Designing a Nanobody Against a Bacterial Cupin

The starting design is a nanobody modelled against a bacterial cupin type-2 domain-containing protein.

Target: MQNKFSLAAAQEALKQSGQEFTLLLEHGTLAVELYQPHETVKQTPHEQDEVYVIATGESKFFLSGETSQVRAGDFLFVPAAAEHRFLNFSPDFSTWVLFYGPKGGENGIVKKVAIP

Starting nanobody: EVQLQASGGGLVQPGGSLRLSCAASGIKFGNALTSWYRQAPGKQREVVATITVLGSTNYQDSVEGRFTISRDMAKNTVYLQMNSLKPEDTAVYFCNAKLSVIMGLDYWGQGTQVTVSS

A model of the two together, with the target as the first chain:
Amino acid sequence: MQNKFSLAAAQEALKQSGQEFTLLLEHGTLAVELYQPHETVKQTPHEQDEVYVIATGESKFFLSGETSQVRAGDFLFVPAAAEHRFLNFSPDFSTWVLFYGPKGGENGIVKKVAIP
Amino acid sequence: EVQLQASGGGLVQPGGSLRLSCAASGIKFGNALTSWYRQAPGKQREVVATITVLGSTNYQDSVEGRFTISRDMAKNTVYLQMNSLKPEDTAVYFCNAKLSVIMGLDYWGQGTQVTVSS
Repeated sequence: MQNKFSLAAAQEALKQSGQEFTLLLEHGTLAVELYQPHETVKQTPHEQDEVYVIATGESKFFLSGETSQVRAGDFLFVPAAAEHRFLNFSPDFSTWVLFYGPKGGENGIVKKVAIP
Repeated sequence: EVQLQASGGGLVQPGGSLRLSCAASGIKFGNALTSWYRQAPGKQREVVATITVLGSTNYQDSVEGRFTISRDMAKNTVYLQMNSLKPEDTAVYFCNAKLSVIMGLDYWGQGTQVTVSS
């Protein structure tokens, strides 16, 4: 079973297809894509919790009324159904996106570690 | 318009072989996570074999070593080679191509019947 999904290989797949996304893994509720938006995108509602791990470049990120700057290495948690989008992204922007868990998201309190 | 057409099913004796084909138009299998599913009478549809965009394969335990998923990019066709067939492999087989969860791009072919009987 393949357990390594190279960023370079995924980026090459996107280049060859001309598409903004490539689905690399699906296992149970988990799905993993590399996403490289070309333009502002109207997405279908996302019913699962999501994680983005910014792979290259930078962008503004809108989440539930707030906008922040994000760049390679940043980790973003997006609760199920939360309105979000990447804005003003750099030409080289790409991000891993992971969908996981039940429709409507996981139940319970999000436990966060405060970082000074 | 995206269309997937599965074919190659039929009646075969236990221990026999069949090769299923799934031809696509409107998408390229090289851009899709592609799977064969099967559904036996009265049972849930289950995944049998998967091939990723990058060419990696995975199989249900009950068919591993007997079934092989492959694709021909020039013909835009995915295959399921089924060897050492058993009566429990009797089912309608479906091909599925999923391009993106983000964009909701998930396509199904019509089924092809495989019957393994003495």

Numbering is sequential along each chain and follows no antibody scheme. The nanobody's CDR3 lies across the target's strands, reaching Phe21, Glu26, Glu33 and Phe99, among others. CDR1 meets target Gln19, Leu23 and Leu25, and CDR2 meets target Gln2 and Leu24. Every structure and outcome here is predicted, with no laboratory measurement behind it. Each variant makes one nanobody substitution in the incumbent, the best design so far, and is compared with it.

Nanobody Leu33, in CDR1, rests against target Leu23 and Leu25. Is predicted binding diminished in the L33T variant?

Result: Yes, diminished. The complex cannot be modelled confidently. Threonine is probably too short and polar to cover these leucines.

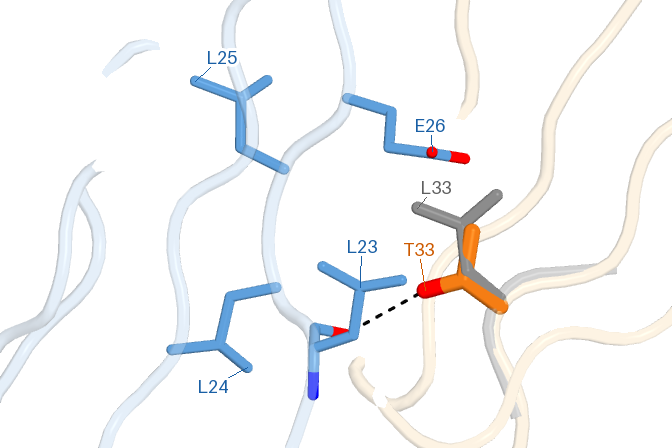
L33T near target Leu23, Leu25 and Glu26, with the old side chain gray, the new one orange and target residues blue. In every panel, a dashed line is a polar contact in that particular model; a bond that most other predictions lack is treated as absent in the text.

Nanobody Leu54, in CDR2, contacts target Leu24. Is the modelled effect of L54K on affinity enhancing, neutral or detrimental?

Result: Strongly detrimental. No reliable placement emerges. A charged side chain presumably suits this hydrophobic contact poorly.

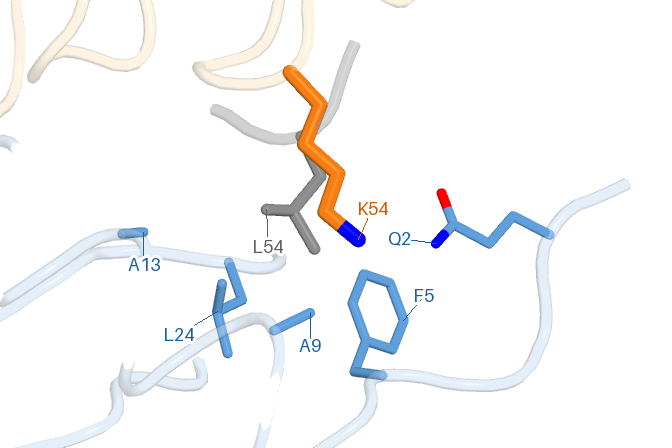
L54K near target Phe5, Ala9 and Leu24.

Nanobody Val101, in CDR3, nestles against target Leu23, Ala31 and Phe99, and its backbone hydrogen-bonds to target Glu33. Would you call V101P a gain or a loss for predicted binding?

Result: Seemingly a large loss. The binding arrangement becomes uncertain. Proline lacks an amide hydrogen and constrains the backbone, so it may disrupt the bond to Glu33.

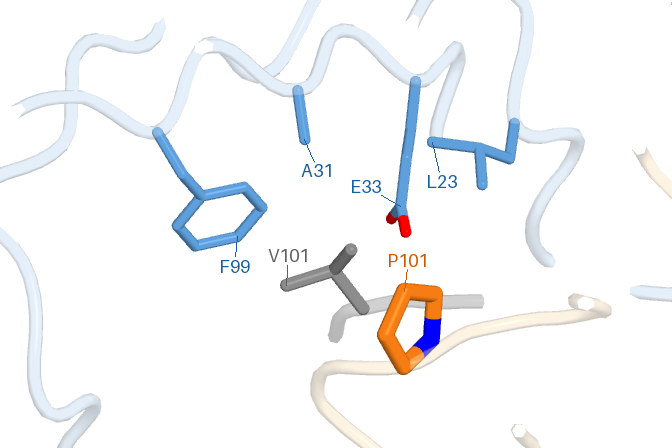
V101P near target Leu23, Ala31, Glu33 and Phe99.

Nanobody Met103, in CDR3, lies against target Phe21. Does M103H diminish computed binding?

Result: Yes. Histidine still meets Phe21, but neighbouring nanobody Ile102 loses its packing with target Glu33 and Tyr35, and trades its backbone hydrogen bond to target His46 for simple contact. The polar ring may unsettle the loop.

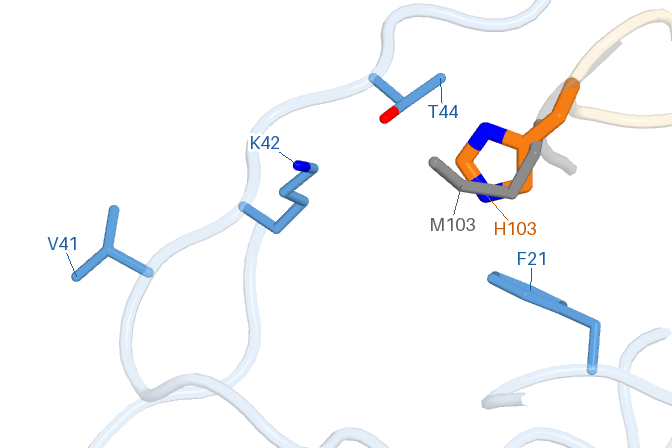
M103H near target Phe21 and Val41.

M103F replaces the same methionine beside target Phe21. Classify its effect on predicted affinity: enhancing, neutral or detrimental?

Result: Enhancing, and this variant becomes the incumbent. Phenylalanine touches both target Phe21 and Tyr35, while nanobody Asn31 gains target Ser17 and nanobody Leu33 gains target Glu26. A nonpolar ring probably suits these aromatic neighbours better than methionine or histidine does.

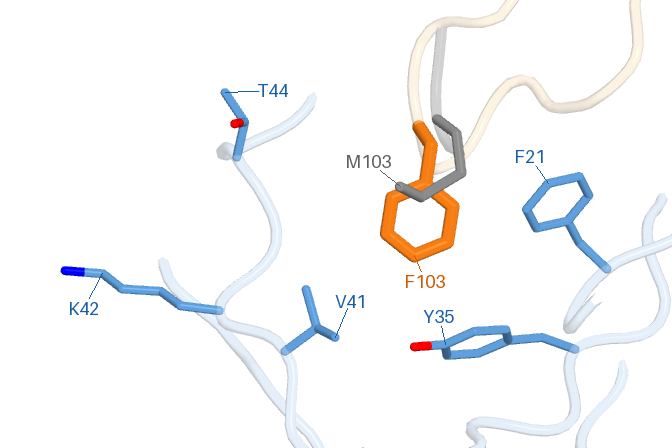
M103F near target Phe21 and Tyr35.

Nanobody Lys98, in CDR3, lies along target Leu23 and Glu26 and forms a salt bridge with the latter. Is K98L a gain or a loss for modelled binding?

Result: Seemingly a large loss. The nanobody has no dependable placement. Leucine cannot form the salt bridge, which likely helps anchor the loop.

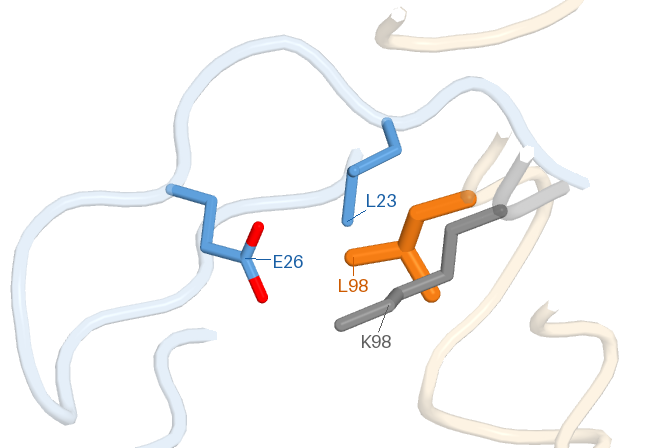
K98L near target Leu23 and Glu26.

L54W puts a large ring where nanobody Leu54 meets target Leu24. Is binding expected to diminish?

Result: Yes. Tryptophan keeps Leu24 and adds target Gln2, Phe5, Ala9 and Ala10, but nanobody Leu33 loses target Leu25. Its bulk may shift the nanobody, costing more than the extra contacts repay.

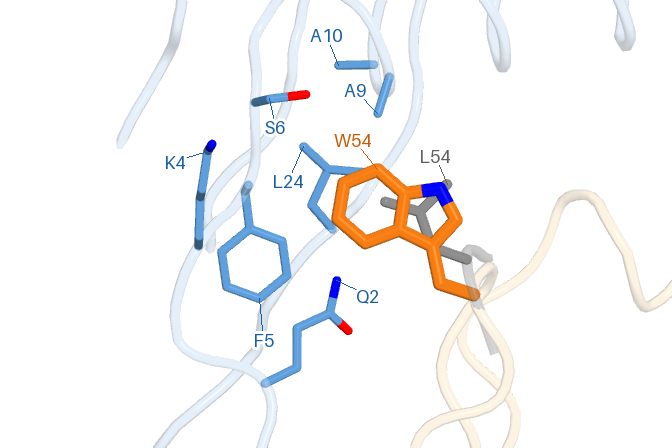
L54W near target Gln2, Phe5, Ala9, Ala10 and Leu24.

K98R keeps the positive charge of nanobody Lys98, which touches target Leu23 and pairs with target Glu26. Is the computed effect on affinity enhancing, neutral or detrimental?

Result: Detrimental. Arginine retains those contacts and the salt bridge, yet nanobody Ile102 loses target Gln43. Shape may matter alongside charge, though the contacts explain little.

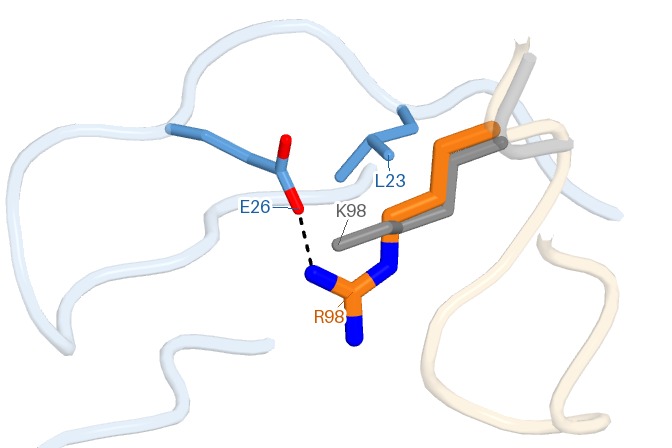
K98R near target Leu23 and Glu26.

Nanobody Ile102, in CDR3, sits among target Glu33, Tyr35, Gln43, Val97 and Phe99, with backbone hydrogen bonds to target Glu33 and His46. In your view, is I102V a gain or a loss for predicted binding?

Result: Seemingly a loss. Valine preserves the hydrogen bonds but no longer reaches Tyr35 or Gln43, suggesting that it underfills the pocket.

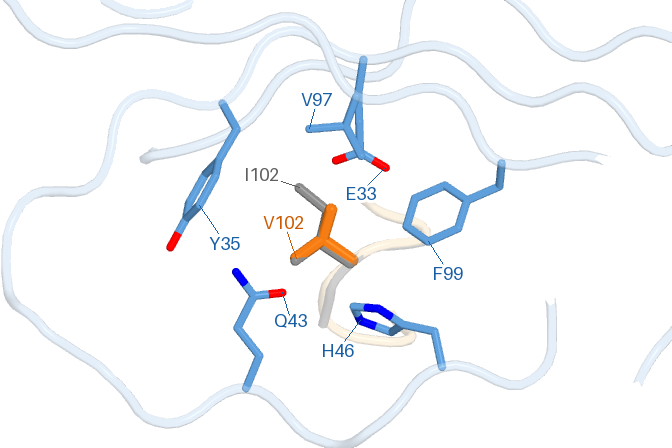
I102V near target Tyr35, Gln43, Val97 and Phe99.

Nanobody Val53, in CDR2, only grazes target Ala13, Thr22 and Leu23. Is modelled binding diminished in the V53F variant?

Result: Yes, greatly. Phenylalanine presses against target Ala13 and Leu24, while nanobody Leu33 loses target Leu25 and nanobody Leu54 loses Leu24. The ring appears to crowd out its neighbours.

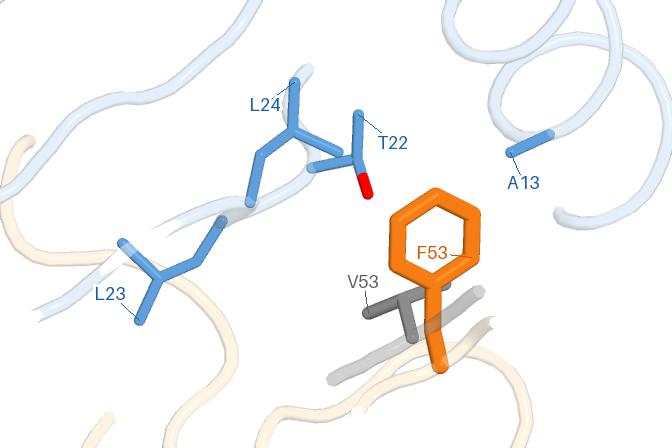
V53F near target Ala13, Thr22, Leu23 and Leu24.

Nanobody Leu105, in CDR3, touches target Phe21. How would you classify the predicted effect of L105Y on affinity?

Result: Neutral, so the incumbent stays. Tyrosine keeps Phe21 and finds no new partner, so its extra size apparently adds little.

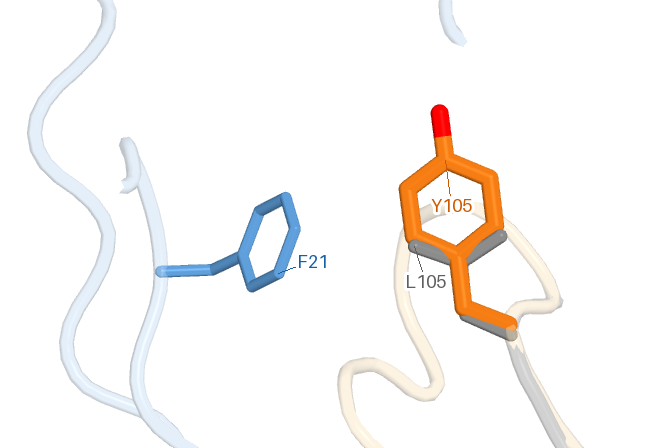
L105Y beside target Phe21.

Nanobody Leu33 now contacts target Leu23, Leu25 and Glu26. Is L33F a gain or a loss for computed binding?

Result: Seemingly neither, and leucine is retained. Phenylalanine keeps these contacts and adds target Leu24. Given the threonine result, sufficient hydrophobic cover seems to matter more than its exact shape.

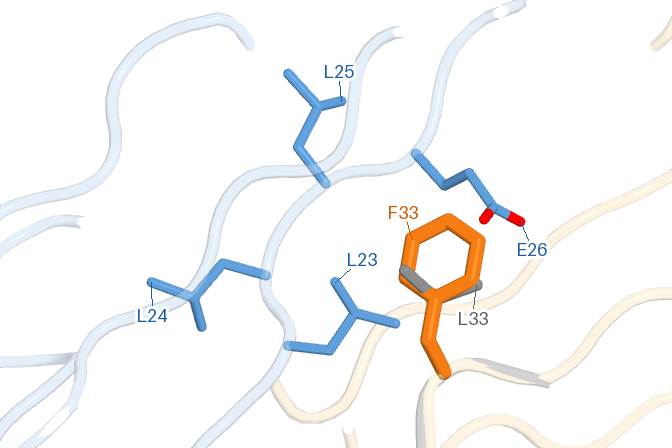
L33F near target Leu23, Leu24, Leu25 and Glu26.

L54R introduces arginine where nanobody Leu54 touches target Leu24. Is predicted binding diminished?

Result: Yes. Arginine leaves Leu24 and merely brushes target Gln2 and Ala9. Nanobody Asn31 picks up target Gln19, but nanobody Leu33 loses target Leu25. Together with lysine and tryptophan, this suggests a site for a nonpolar side chain of moderate size.

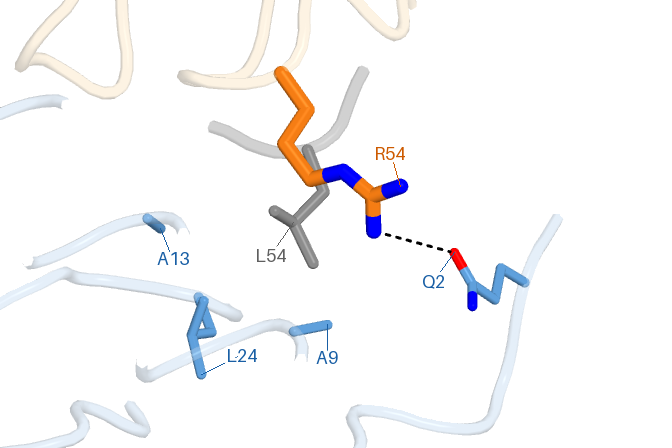
L54R near target Gln2, Ala9 and Leu24.

I102L moves the branch point of nanobody Ile102, which is backbone-bonded to target Glu33 and His46 in the pocket by target Tyr35 and Phe99. Is the modelled effect on affinity enhancing, neutral or detrimental?

Result: Enhancing, making this the incumbent. Leucine keeps the hydrogen bonds and contacts with target Tyr35, Gln43 and Phe99, though it eases away from Glu33 and Val97. Nanobody Val101 regains target Ala31. Leucine's shape may seat the loop better, but the contacts alone do not settle this.

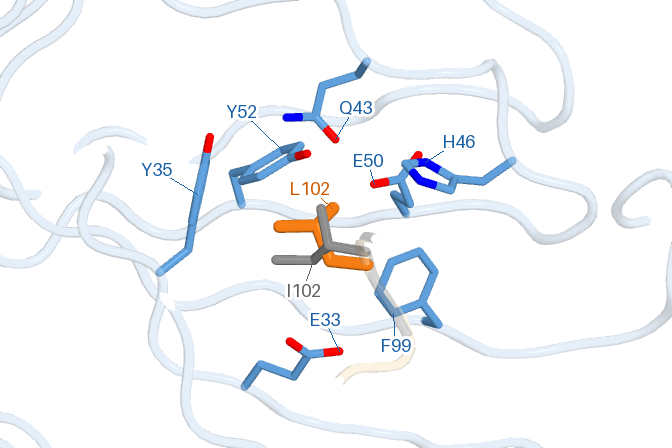
I102L near target Glu33, Tyr35, Gln43, His46 and Phe99.

Nanobody Val101 touches target Leu23, Ala31 and Phe99 and bonds through its backbone to target Glu33. Would you expect V101I to be a gain or a loss for predicted binding?

Result: Seemingly a wash, so valine stays. Isoleucine loses Ala31 but keeps the rest. Either branched side chain appears adequate while the backbone bond survives.

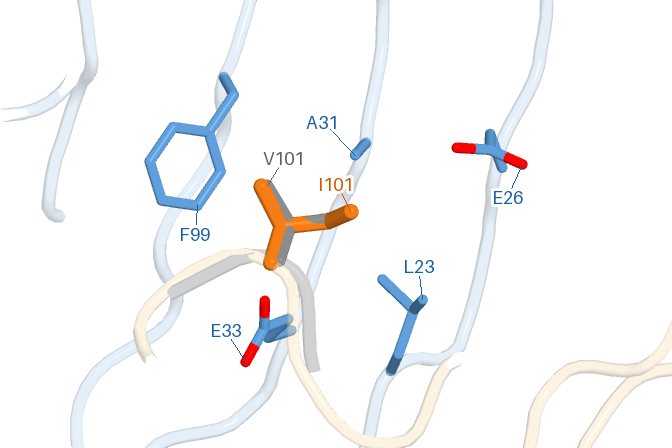
V101I near target Leu23, Ala31, Glu33 and Phe99.

Nanobody Thr52, in CDR2, makes only glancing contact with target Gln2 and Leu24. Does T52I diminish computed binding?

Result: No, it is enhanced, and the variant becomes the incumbent. Isoleucine settles against target Gln2 and Phe5. Replacing a hydroxyl with hydrocarbon probably gives Phe5 a better partner.

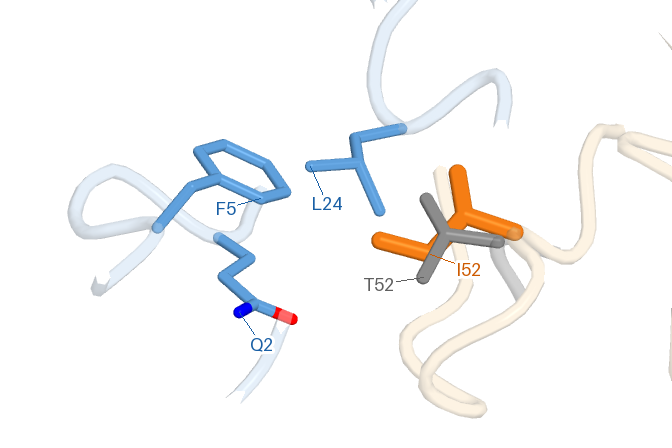
T52I near target Gln2, Phe5 and Leu24.

Nanobody Leu102 now contacts target Tyr35, Gln43, Val97 and Phe99, with backbone bonds to target Glu33 and His46. Classify the predicted effect of L102G on affinity.

Result: Strongly detrimental. The hydrogen bonds persist, but the pocket contacts vanish and nanobody Leu33 loses target Glu26. As with valine, backbone bonding apparently cannot make up for missing bulk.

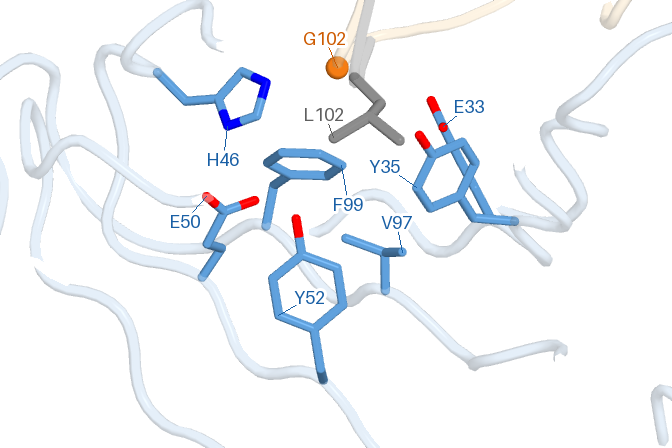
L102G near target Glu33, Tyr35, His46, Val97 and Phe99.

The best design carries T52I, I102L and M103F. Its interface is modelled confidently, and its predicted binding is far better than the starting design's.

Final nanobody: EVQLQASGGGLVQPGGSLRLSCAASGIKFGNALTSWYRQAPGKQREVVATIIVLGSTNYQDSVEGRFTISRDMAKNTVYLQMNSLKPEDTAVYFCNAKLSVLFGLDYWGQGTQVTVSS

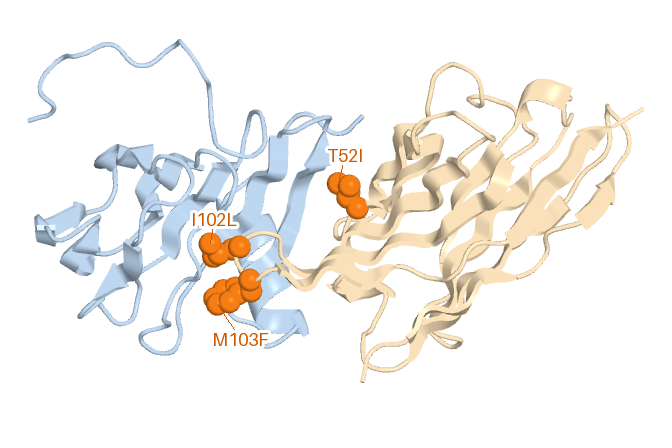
The final complex, with the target pale blue, the nanobody pale orange and the substituted side chains as orange spheres.

The predictions favor a nanobody whose CDR3 combines hydrophobic fit with polar anchors. Leucine at position 102 fills the pocket by target Tyr35 and Phe99, and phenylalanine at 103 meets target Phe21 and Tyr35. Valine or isoleucine serves at 101, with the backbone of 101 and 102 bonded to target Glu33, and that of 102 also to target His46. Lysine at 98 pairs with target Glu26, while 105 accepts leucine or tyrosine. Outside CDR3, the models favor leucine or phenylalanine at 33 over target Leu23 and Leu25, isoleucine at 52 beside target Phe5, and leucine at 54 against target Leu24.

They disfavor threonine at nanobody position 33, a large ring at 53 or 54, positive charge at 54, leucine or arginine at 98, proline at 101, smaller residues at 102 and histidine at 103. Added contacts appear to be a poor trade when they displace existing ones.